# An antibody interface on a Rhodovulum CBS domain protein

This site on a CBS domain protein from an unclassified Rhodovulum mixes carboxylates, arginines and small nonpolar patches, many of them on loops. A binder covering such a surface has to replace the water around charged groups with suitable partners while also fitting against proline, valine and methionine.

Target sequence: MCRERPGATLREACHKLEECNVGALAVMEEGCLVGILSERDIIRRAICKGRPMDTTMVADVMTADPRTIDIDGTLSEAQTIMTEGHFRHLPVIENGEPVGILSFRDVPTEYRLMFERFNQYRESA

Starting antibody Fv: VH: QVQLVQSGAEVKKPGASVKVSCKASGYSLDYGYMHWVRQAPGQGLEWMGYIYTGNGETEYNQKFKDRVTMTRDTSTSTVYMELSSLRSEDTAVYYCARALTPRRAGPYWGQGTLVTVSS VL: DVVMTQSPLSLPVTLGQPASISCRSSQSLLDDEGDTLLHWFQQRPGQSPRRLIYKVSNRASGVPDRFSGSGSGTDFTLKISRVEAEDVGVYYCSQTLQTPYTFGGGTKVEIK

Computed backbone of the complex, before any changes:
Amino acid sequence: MCRERPGATLREACHKLEECNVGALAVMEEGCLVGILSERDIIRRAICKGRPMDTTMVADVMTADPRTIDIDGTLSEAQTIMTEGHFRHLPVIENGEPVGILSFRDVPTEYRLMFERFNQYRESA
Amino acid sequence: QVQLVQSGAEVKKPGASVKVSCKASGYSLDYGYMHWVRQAPGQGLEWMGYIYTGNGETEYNQKFKDRVTMTRDTSTSTVYMELSSLRSEDTAVYYCARALTPRRAGPYWGQGTLVTVSS
Amino acid sequence: DVVMTQSPLSLPVTLGQPASISCRSSQSLLDDEGDTLLHWFQQRPGQSPRRLIYKVSNRASGVPDRFSGSGSGTDFTLKISRVEAEDVGVYYCSQTLQTPYTFGGGTKVEIK
Repeated sequence: MCRERPGATLREACHKLEECNVGALAVMEEGCLVGILSERDIIRRAICKGRPMDTTMVADVMTADPRTIDIDGTLSEAQTIMTEGHFRHLPVIENGEPVGILSFRDVPTEYRLMFERFNQYRESA
Repeated sequence: QVQLVQSGAEVKKPGASVKVSCKASGYSLDYGYMHWVRQAPGQGLEWMGYIYTGNGETEYNQKFKDRVTMTRDTSTSTVYMELSSLRSEDTAVYYCARALTPRRAGPYWGQGTLVTVSS
Repeated sequence: DVVMTQSPLSLPVTLGQPASISCRSSQSLLDDEGDTLLHWFQQRPGQSPRRLIYKVSNRASGVPDRFSGSGSGTDFTLKISRVEAEDVGVYYCSQTLQTPYTFGGGTKVEIK
């Protein structure tokens, strides 16, 4: 699982996102999950605010104390958490340890296609 | 493993100043916020302000304007709160509390420092 | 300043029975990202405050599921589904929408 520290710069975090080919990083401090940093967070909270990438720290931009799901949790539980909280990424916990990050892209294709078709019809009406 | 250890109890006379320390271990002062909250005997909690420990910028409760100063020393991992022109109503337990964002206190709180102001 | 009003001030409760604490804010606590910045703290006798619930309904790490938070707008509730002896203490609601950050006056929970 790709991780970053709260004291890393956003430039370092962007390199980690690229190297791992992921849309979000788990932010770890002393072995504990303290946040999640997504590409969306970087755009909304740094780039759009004119914050410099080489000096702005992950801690200042990340989503602190994120909602999580246990590895034994269901996809339906994950969809509910992400929908109600407007989260696109959800850390997965096994025995208190973060073991992965679930993205909204992991939602079954049939649900995404259903939403896309519905939105198309609403927009064309 | 994150711990906040505060300096010991103090007894002061009206008009004096007090400086309470809060030593952090298990995390870096290069980022994050240290809040100060006080609690008068038998009373509720009152937010005094915070300091962003990375650069020393502060936000104070207007009630304490001109009497409160918060500083940090990154080399010793210690944050300080100084309250001047003490009055009897400043008798309280003073807590430090670490947060990663300015809009949430916790999860880590110091043990509290009792400051007694009496003539 | 945002005023936080708690009721009741004192809540004697029988072990194993539910407890409910009310908190009202003088204004909406909704921020520009859609989060409601209302939090709950527990202070056991002789201890520092401990965060229980953040952003209305999210339990902090290590908080038992018998604690739940709810509410919207300006009216919020903390519930303990079955009170245990370790739940004795004072409970505070708090807002962090705007400075000065403020707390409710506290609700003392005790076993009768």

The prefixes H: and L: mark the binder's heavy and light chains, and residues without a prefix belong to the target. Numbering is sequential along each chain and follows no antibody scheme. All structures and outcomes here were computed, with no affinity measurements behind them. In each trial, a script made substitutions in the best design so far, called the parent.

## The tyrosine contacts and their neighbors

Trial 1 combined H:Y31H, H:Y52F and L:Y54L. In CDR-H1, H:Tyr31 lay against Pro6, Gly7, Glu29, Met57 and Ala59 and hydrogen-bonded to Glu29. In CDR-H2, H:Tyr52 touched Asp60 and hydrogen-bonded to it, while the framework residue L:Tyr54 rested on Asp65 and bonded to its backbone. Predicted affinity fell sharply. The variant could not be placed reliably on the target, leaving its contacts unknown. Each substitution removed a hydroxyl, so lost hydrogen bonds were a plausible cause, though no single position could be blamed.

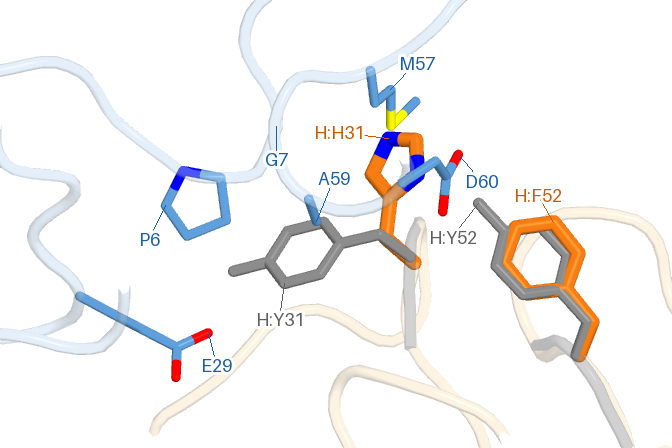
H:Y31H and H:Y52F are overlaid on the parent's pose near Pro6, Gly7, Glu29, Met57, Ala59 and Asp60, with old side chains gray, new ones orange and target residues blue. The close-ups each come from a single predicted structure, whose polar contacts are dashed; only those that persist from model to model count as bonds in the text.

Trial 2 made H:G26R, L:Y54W and L:N58T. H:Gly26 in CDR-H1 grazed Glu30, L:Tyr54 held Asp65, and L:Asn58 in CDR-L2 hydrogen-bonded to Arg67. The result was a much poorer predicted binder, with no dependable pose. A bulkier ring and a branched threonine may have fitted this target loop badly, although the added arginine could also have contributed.

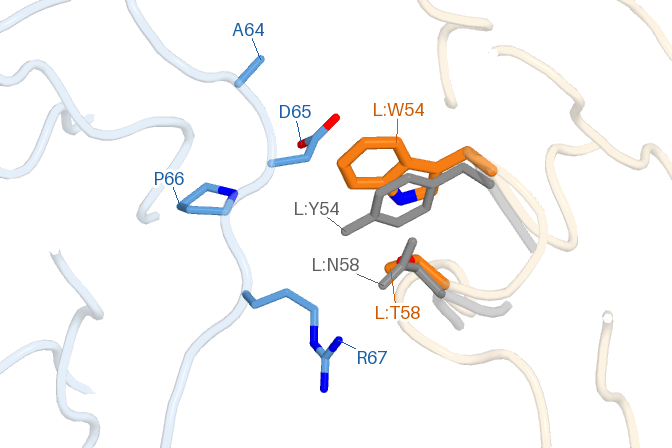
L:Y54W and L:N58T are shown with target Ala64, Asp65, Pro66 and Arg67.

Trial 3 changed the same partners of Asp65 and Arg67 through L:Y54K and L:N58D, and added H:Y27F, where a CDR-H1 tyrosine leaned on Glu29. Predicted affinity was lower, though by less than in the preceding trials. The new light-chain charges were opposite to those of the nearby target residues and perhaps offset some of the loss, but the modelled placement was too uncertain to show any pairing.

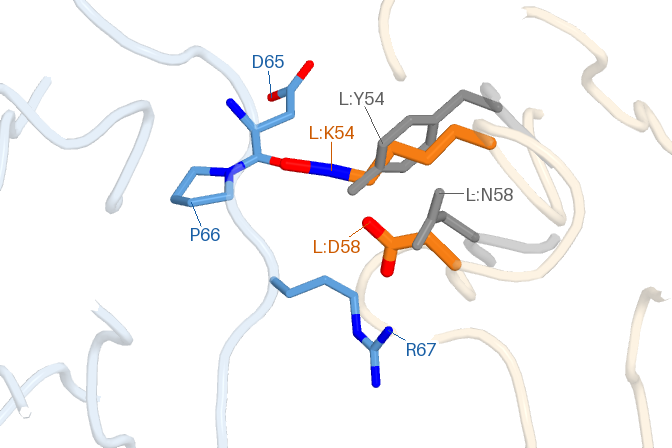
L:Y54K and L:N58D appear beside target Asp65, Pro66 and Arg67.

## Around the target's carboxylates

Trial 4 brought together H:G26N, H:Y52D and H:R98K. The glycine had brushed Glu30, the tyrosine had bonded to Asp60, and H:Arg98 in CDR-H3 had formed a salt bridge with Glu29. The combination was computed to be strongly unfavorable, and no clear binding geometry emerged. An aspartate facing Asp60 would probably be repelled, and lysine may not have reproduced the reach of arginine.

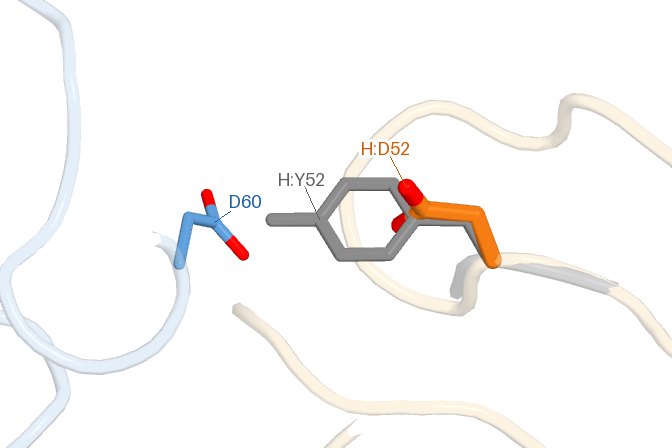
H:Y52D is superimposed on the parent's pose next to target Asp60.

In trial 5, H:Y52D recurred at the Asp60 contact, together with H:L100E and H:R104V in CDR-H3. H:Leu100 had nestled against Val34 and Met62, and H:Arg104 had made a salt bridge with Asp65 and a hydrogen bond to the Ala64 backbone. This variant was predicted to bind far more weakly. Its contacts could not be resolved, but adding carboxylates and removing a cation likely suited the acidic surface poorly, especially with one new charge facing a nonpolar patch.

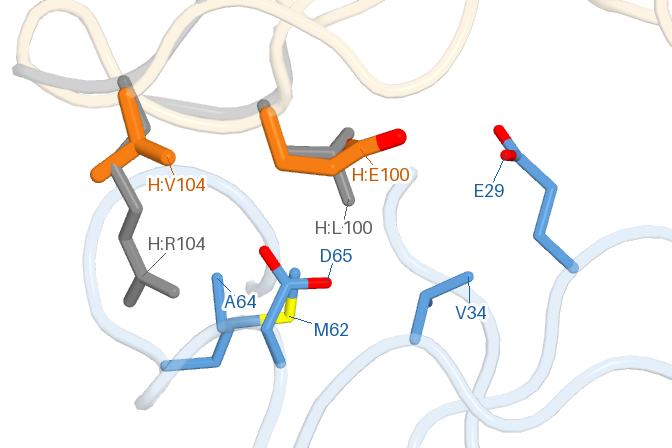
H:L100E and H:R104V are laid onto the parent's pose with target Glu29, Val34, Met62, Ala64 and Asp65.

Trial 6 made only L:Y54M, replacing the tyrosine that covered Asp65 and bonded to its backbone. Predicted affinity fell steeply, and the pose became uncertain. A change at this framework position was thus enough for a large loss. Methionine offers neither a flat ring nor a hydroxyl, and that combination probably mattered, since the leucine, tryptophan and lysine tried earlier could not supply it either.

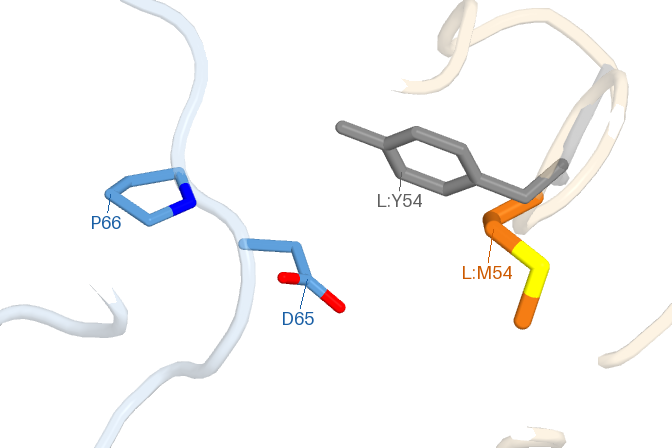
L:Y54M is shown against target Asp65 and Pro66.

Trial 7 combined H:G26A, at the fringe near Glu30, with H:R98Y and H:R104V, at the arginines paired with Glu29 and Asp65. Predicted affinity was much lower, and the complex had no trustworthy arrangement. Removing those charge pairs was a likely cause, but the trial could not show whether the arginines mattered equally.

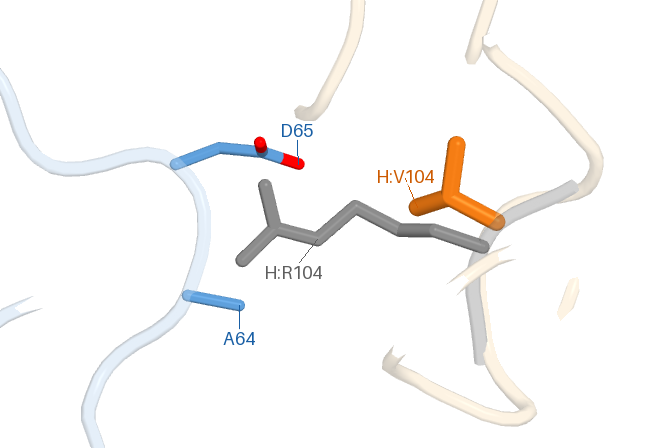
H:R104V is overlaid on the parent's pose beside target Ala64 and Asp65.

Trial 8 made H:G26S near Glu30, H:Y31F at the ring spanning the Pro6 and Glu29 patch, and L:Y54I at the Asp65 contact. A far poorer predicted binder resulted, without a settled pose. Phenylalanine could not have kept the side-chain hydrogen bond to Glu29. However, losing L:Tyr54 might have explained the whole decline, so the value of the H:Tyr31 hydroxyl remained open.

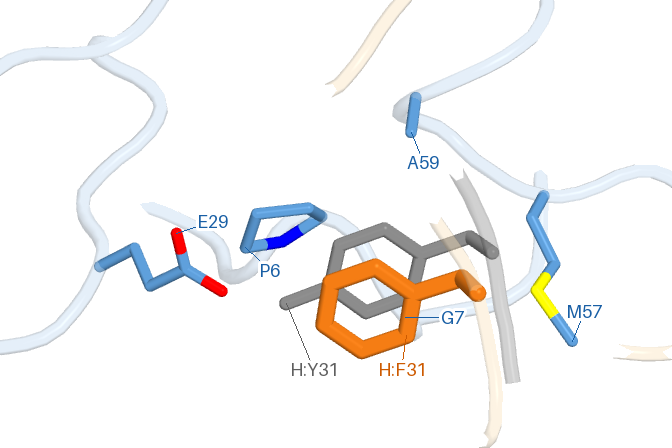
H:Y31F appears among target Pro6, Gly7, Glu29, Met57 and Ala59.

Trial 9 introduced H:Y27R alone, where the tyrosine had rested against Glu29. The substitution was computed to be unfavorable. No reliable structure was available to show whether arginine reached the carboxylate. The ring may have offered a fit, or support for CDR-H1, that a complementary charge could not replace.

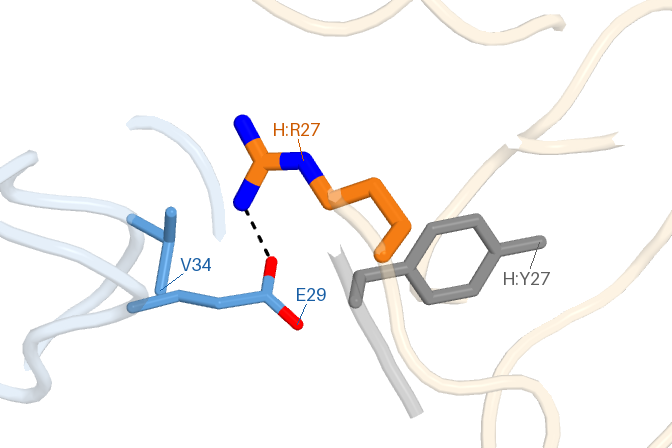
H:Y27R is shown with target Glu29 and Val34.

## CDR-H3 and the surrounding loops

Trial 10, still on the starting design, made H:R104Q at the arginine that engaged Asp65 and the Ala64 backbone. Predicted affinity rose, and the variant became the parent. H:Gln104 hydrogen-bonded to Asp65 and lay against it. Because the framework residue L:Arg51 already formed a salt bridge with Asp65, a neutral donor may have satisfied the carboxylate with less crowding of positive charge and a lower cost of shedding water.

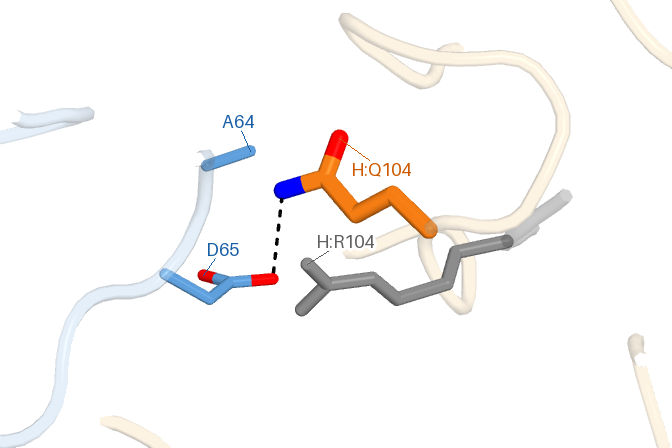
H:R104Q is shown beside target Ala64 and Asp65.

Trial 11 paired H:D30T with H:L100F. H:Asp30 in CDR-H1 had touched Met57, and H:Leu100 had covered Val34 and Met62. The pair was predicted to bind much more weakly than the parent and could not be positioned with confidence. Phenylalanine kept the nonpolar character but may have been too large or rigid for the patch. The threonine's share of the loss was unknown.

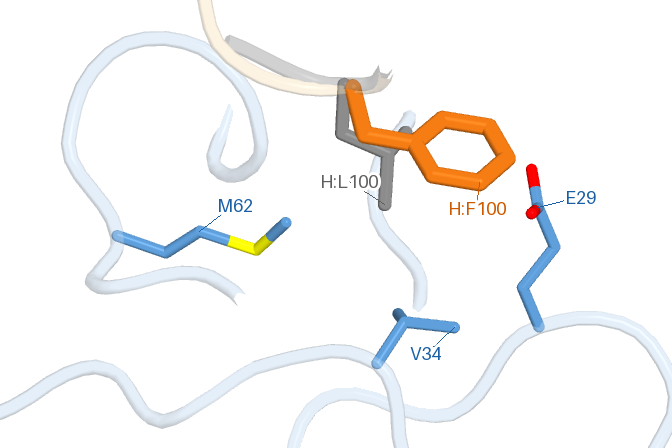
H:L100F is placed on the parent's pose with target Glu29, Val34 and Met62.

Trial 12 made H:Y52K, at the tyrosine bonded to Asp60, and H:P102L, at a CDR-H3 proline with no persistent target contact. This was a better predicted binder, and both substitutions were carried forward. H:Lys52 formed a salt bridge with Asp60, despite approaching the like charge of the target's Arg51, while H:Leu102 made no lasting contact. A preference for positive charge opposite Asp60 would fit the earlier losses with phenylalanine and aspartate there, but replacing the proline could also have helped by altering the loop.

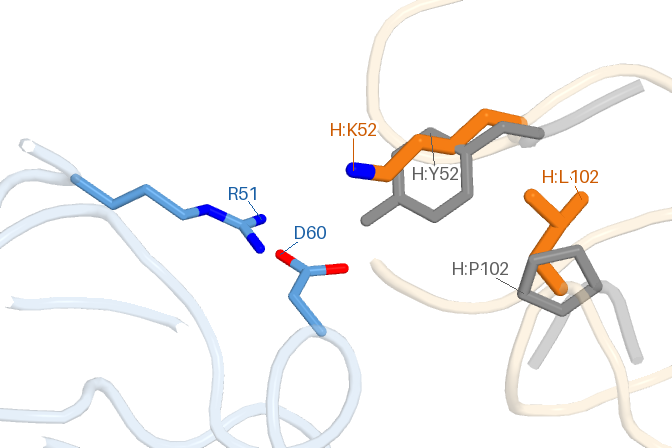
H:Y52K and H:P102L are shown with target Arg51 and Asp60.

Trial 13 made L:K55L in CDR-L2, where the lysine only skimmed Ala64 and Asp65. Predicted affinity fell, so the parent was retained. Leucine had no consistent contact with the target, and H:Arg103 now sat near the positively charged Arg45. That repulsion, or the loss of a longer-range attraction to Asp65, may have been responsible.

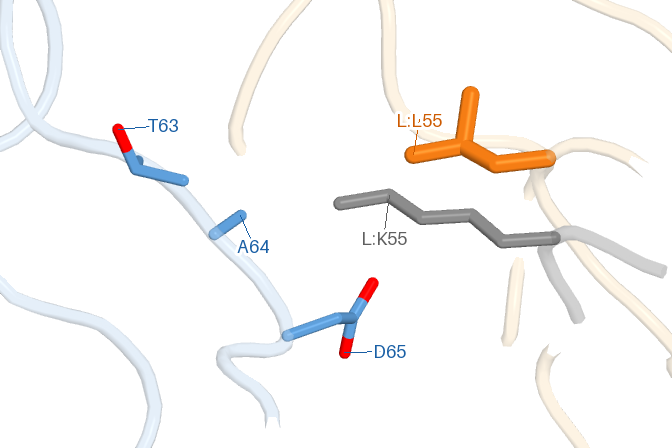
L:K55L appears with target Thr63, Ala64 and Asp65.

Trial 14 introduced H:G106L at a CDR-H3 glycine that had no regular partner on the target. The substitution was computed to be favorable and entered the parent. Leucine had no such partner either, so contacts did not explain the gain. Restricting a flexible backbone was one possibility.

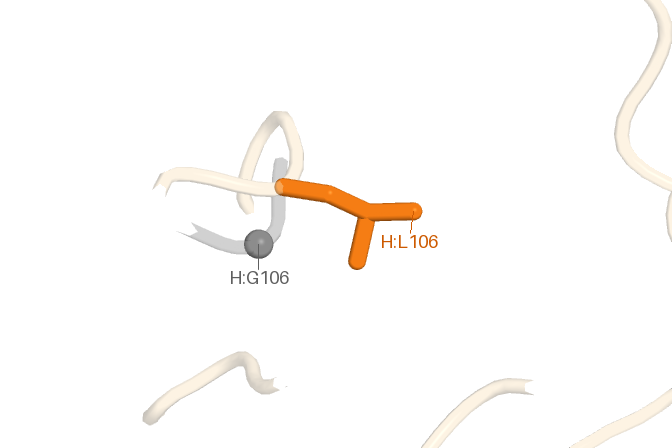
H:G106L is shown with no target residue near enough to draw.

## The charge pairs at Arg45, Asp60 and Glu29

Trial 15 combined H:M34I, H:K52R and L:E33W. H:Met34 in CDR-H1 had no sustained target contact, H:Lys52 paired with Asp60, and L:Glu33 in CDR-L1 formed salt bridges with Arg44 and Arg45. The variant was predicted to bind more tightly and became the parent. H:Arg52 kept the Asp60 bridge, H:Ile34 stayed out of regular contact, and L:Trp33 lay against Arg45 and Val61. Elsewhere, H:Tyr27 recovered its earlier contact with Glu29, and H:Tyr31 lost touch with Ala59. The broad indole may have gained more by covering surface than glutamate had by pairing charges, but none of the substitutions was tested alone.

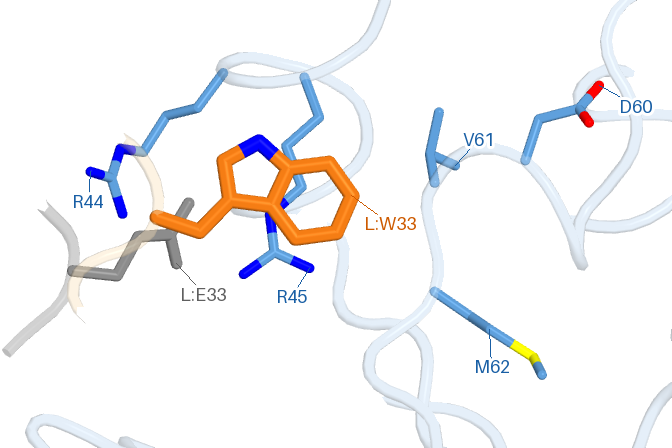
L:E33W is shown with target Arg44, Arg45, Asp60, Val61 and Met62.

Trial 16 made H:R98G, removing the side chain that formed a salt bridge with Glu29. Predicted affinity was far lower, and the substitution was dropped. Glycine made no stable contact, and H:Tyr27 also left Glu29. New contacts from H:Tyr31 to Met57 and from L:Asp32 to Lys49, the latter a salt bridge, did not compensate. The arginine probably anchored this side of the interface, although glycine may also have loosened the base of CDR-H3.

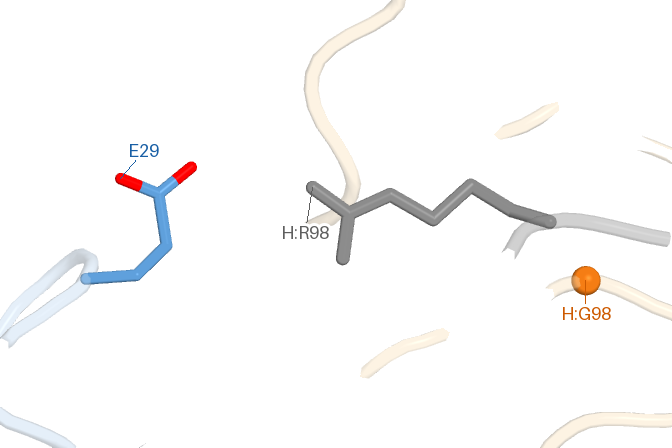
H:R98G is shown next to target Glu29.

## The interface as a whole

The best design came from trial 15, with a confidently modelled interface and a predicted affinity far higher than at the start. It carried H:M34I, H:Y52R, H:P102L, H:R104Q, H:G106L and L:E33W.

Final Fv: VH: QVQLVQSGAEVKKPGASVKVSCKASGYSLDYGYIHWVRQAPGQGLEWMGYIRTGNGETEYNQKFKDRVTMTRDTSTSTVYMELSSLRSEDTAVYYCARALTLRQALPYWGQGTLVTVSS VL: DVVMTQSPLSLPVTLGQPASISCRSSQSLLDDWGDTLLHWFQQRPGQSPRRLIYKVSNRASGVPDRFSGSGSGTDFTLKISRVEAEDVGVYYCSQTLQTPYTFGGGTKVEIK

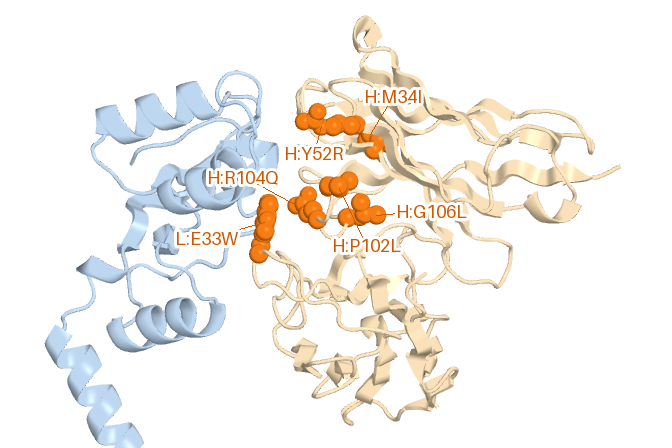
The final complex is shown with the target pale blue, the binder pale orange and the side chains that differ from the start as orange spheres.

The predictions favored a distinct set of partners for each central carboxylate. Glu29 took a salt bridge from H:Arg98 and ring contacts from H:Tyr27 and H:Tyr31, the latter also donating a hydrogen bond and covering Pro6 and Gly7. Asp60 took lysine or arginine at H:52. Asp65 took a charge from L:Arg51, a neutral hydrogen bond from H:Gln104, and a ring contact and backbone hydrogen bond from L:Tyr54. Around these, H:Leu100 covered Pro6, Val34 and Met62, H:Thr101 touched Met62, L:Trp33 lay over Arg45 and Val61, and L:Asn58 met Arg67.

Single substitutions gave the clearest predicted support for keeping H:Arg98 and L:Tyr54, followed by H:Tyr27 and L:Lys55, and for adopting H:Gln104 and H:Leu106. The preferences for tyrosine at H:31, a cation at H:52, a medium aliphatic side chain at H:100 and tryptophan at L:33 rested on combined changes and were less certain. The predictions disfavored variants that put an acid opposite Asp60, placed a charge or a bulky ring on the Val34 and Met62 patch, or gave up the Glu29 salt bridge or the tyrosine against Asp65.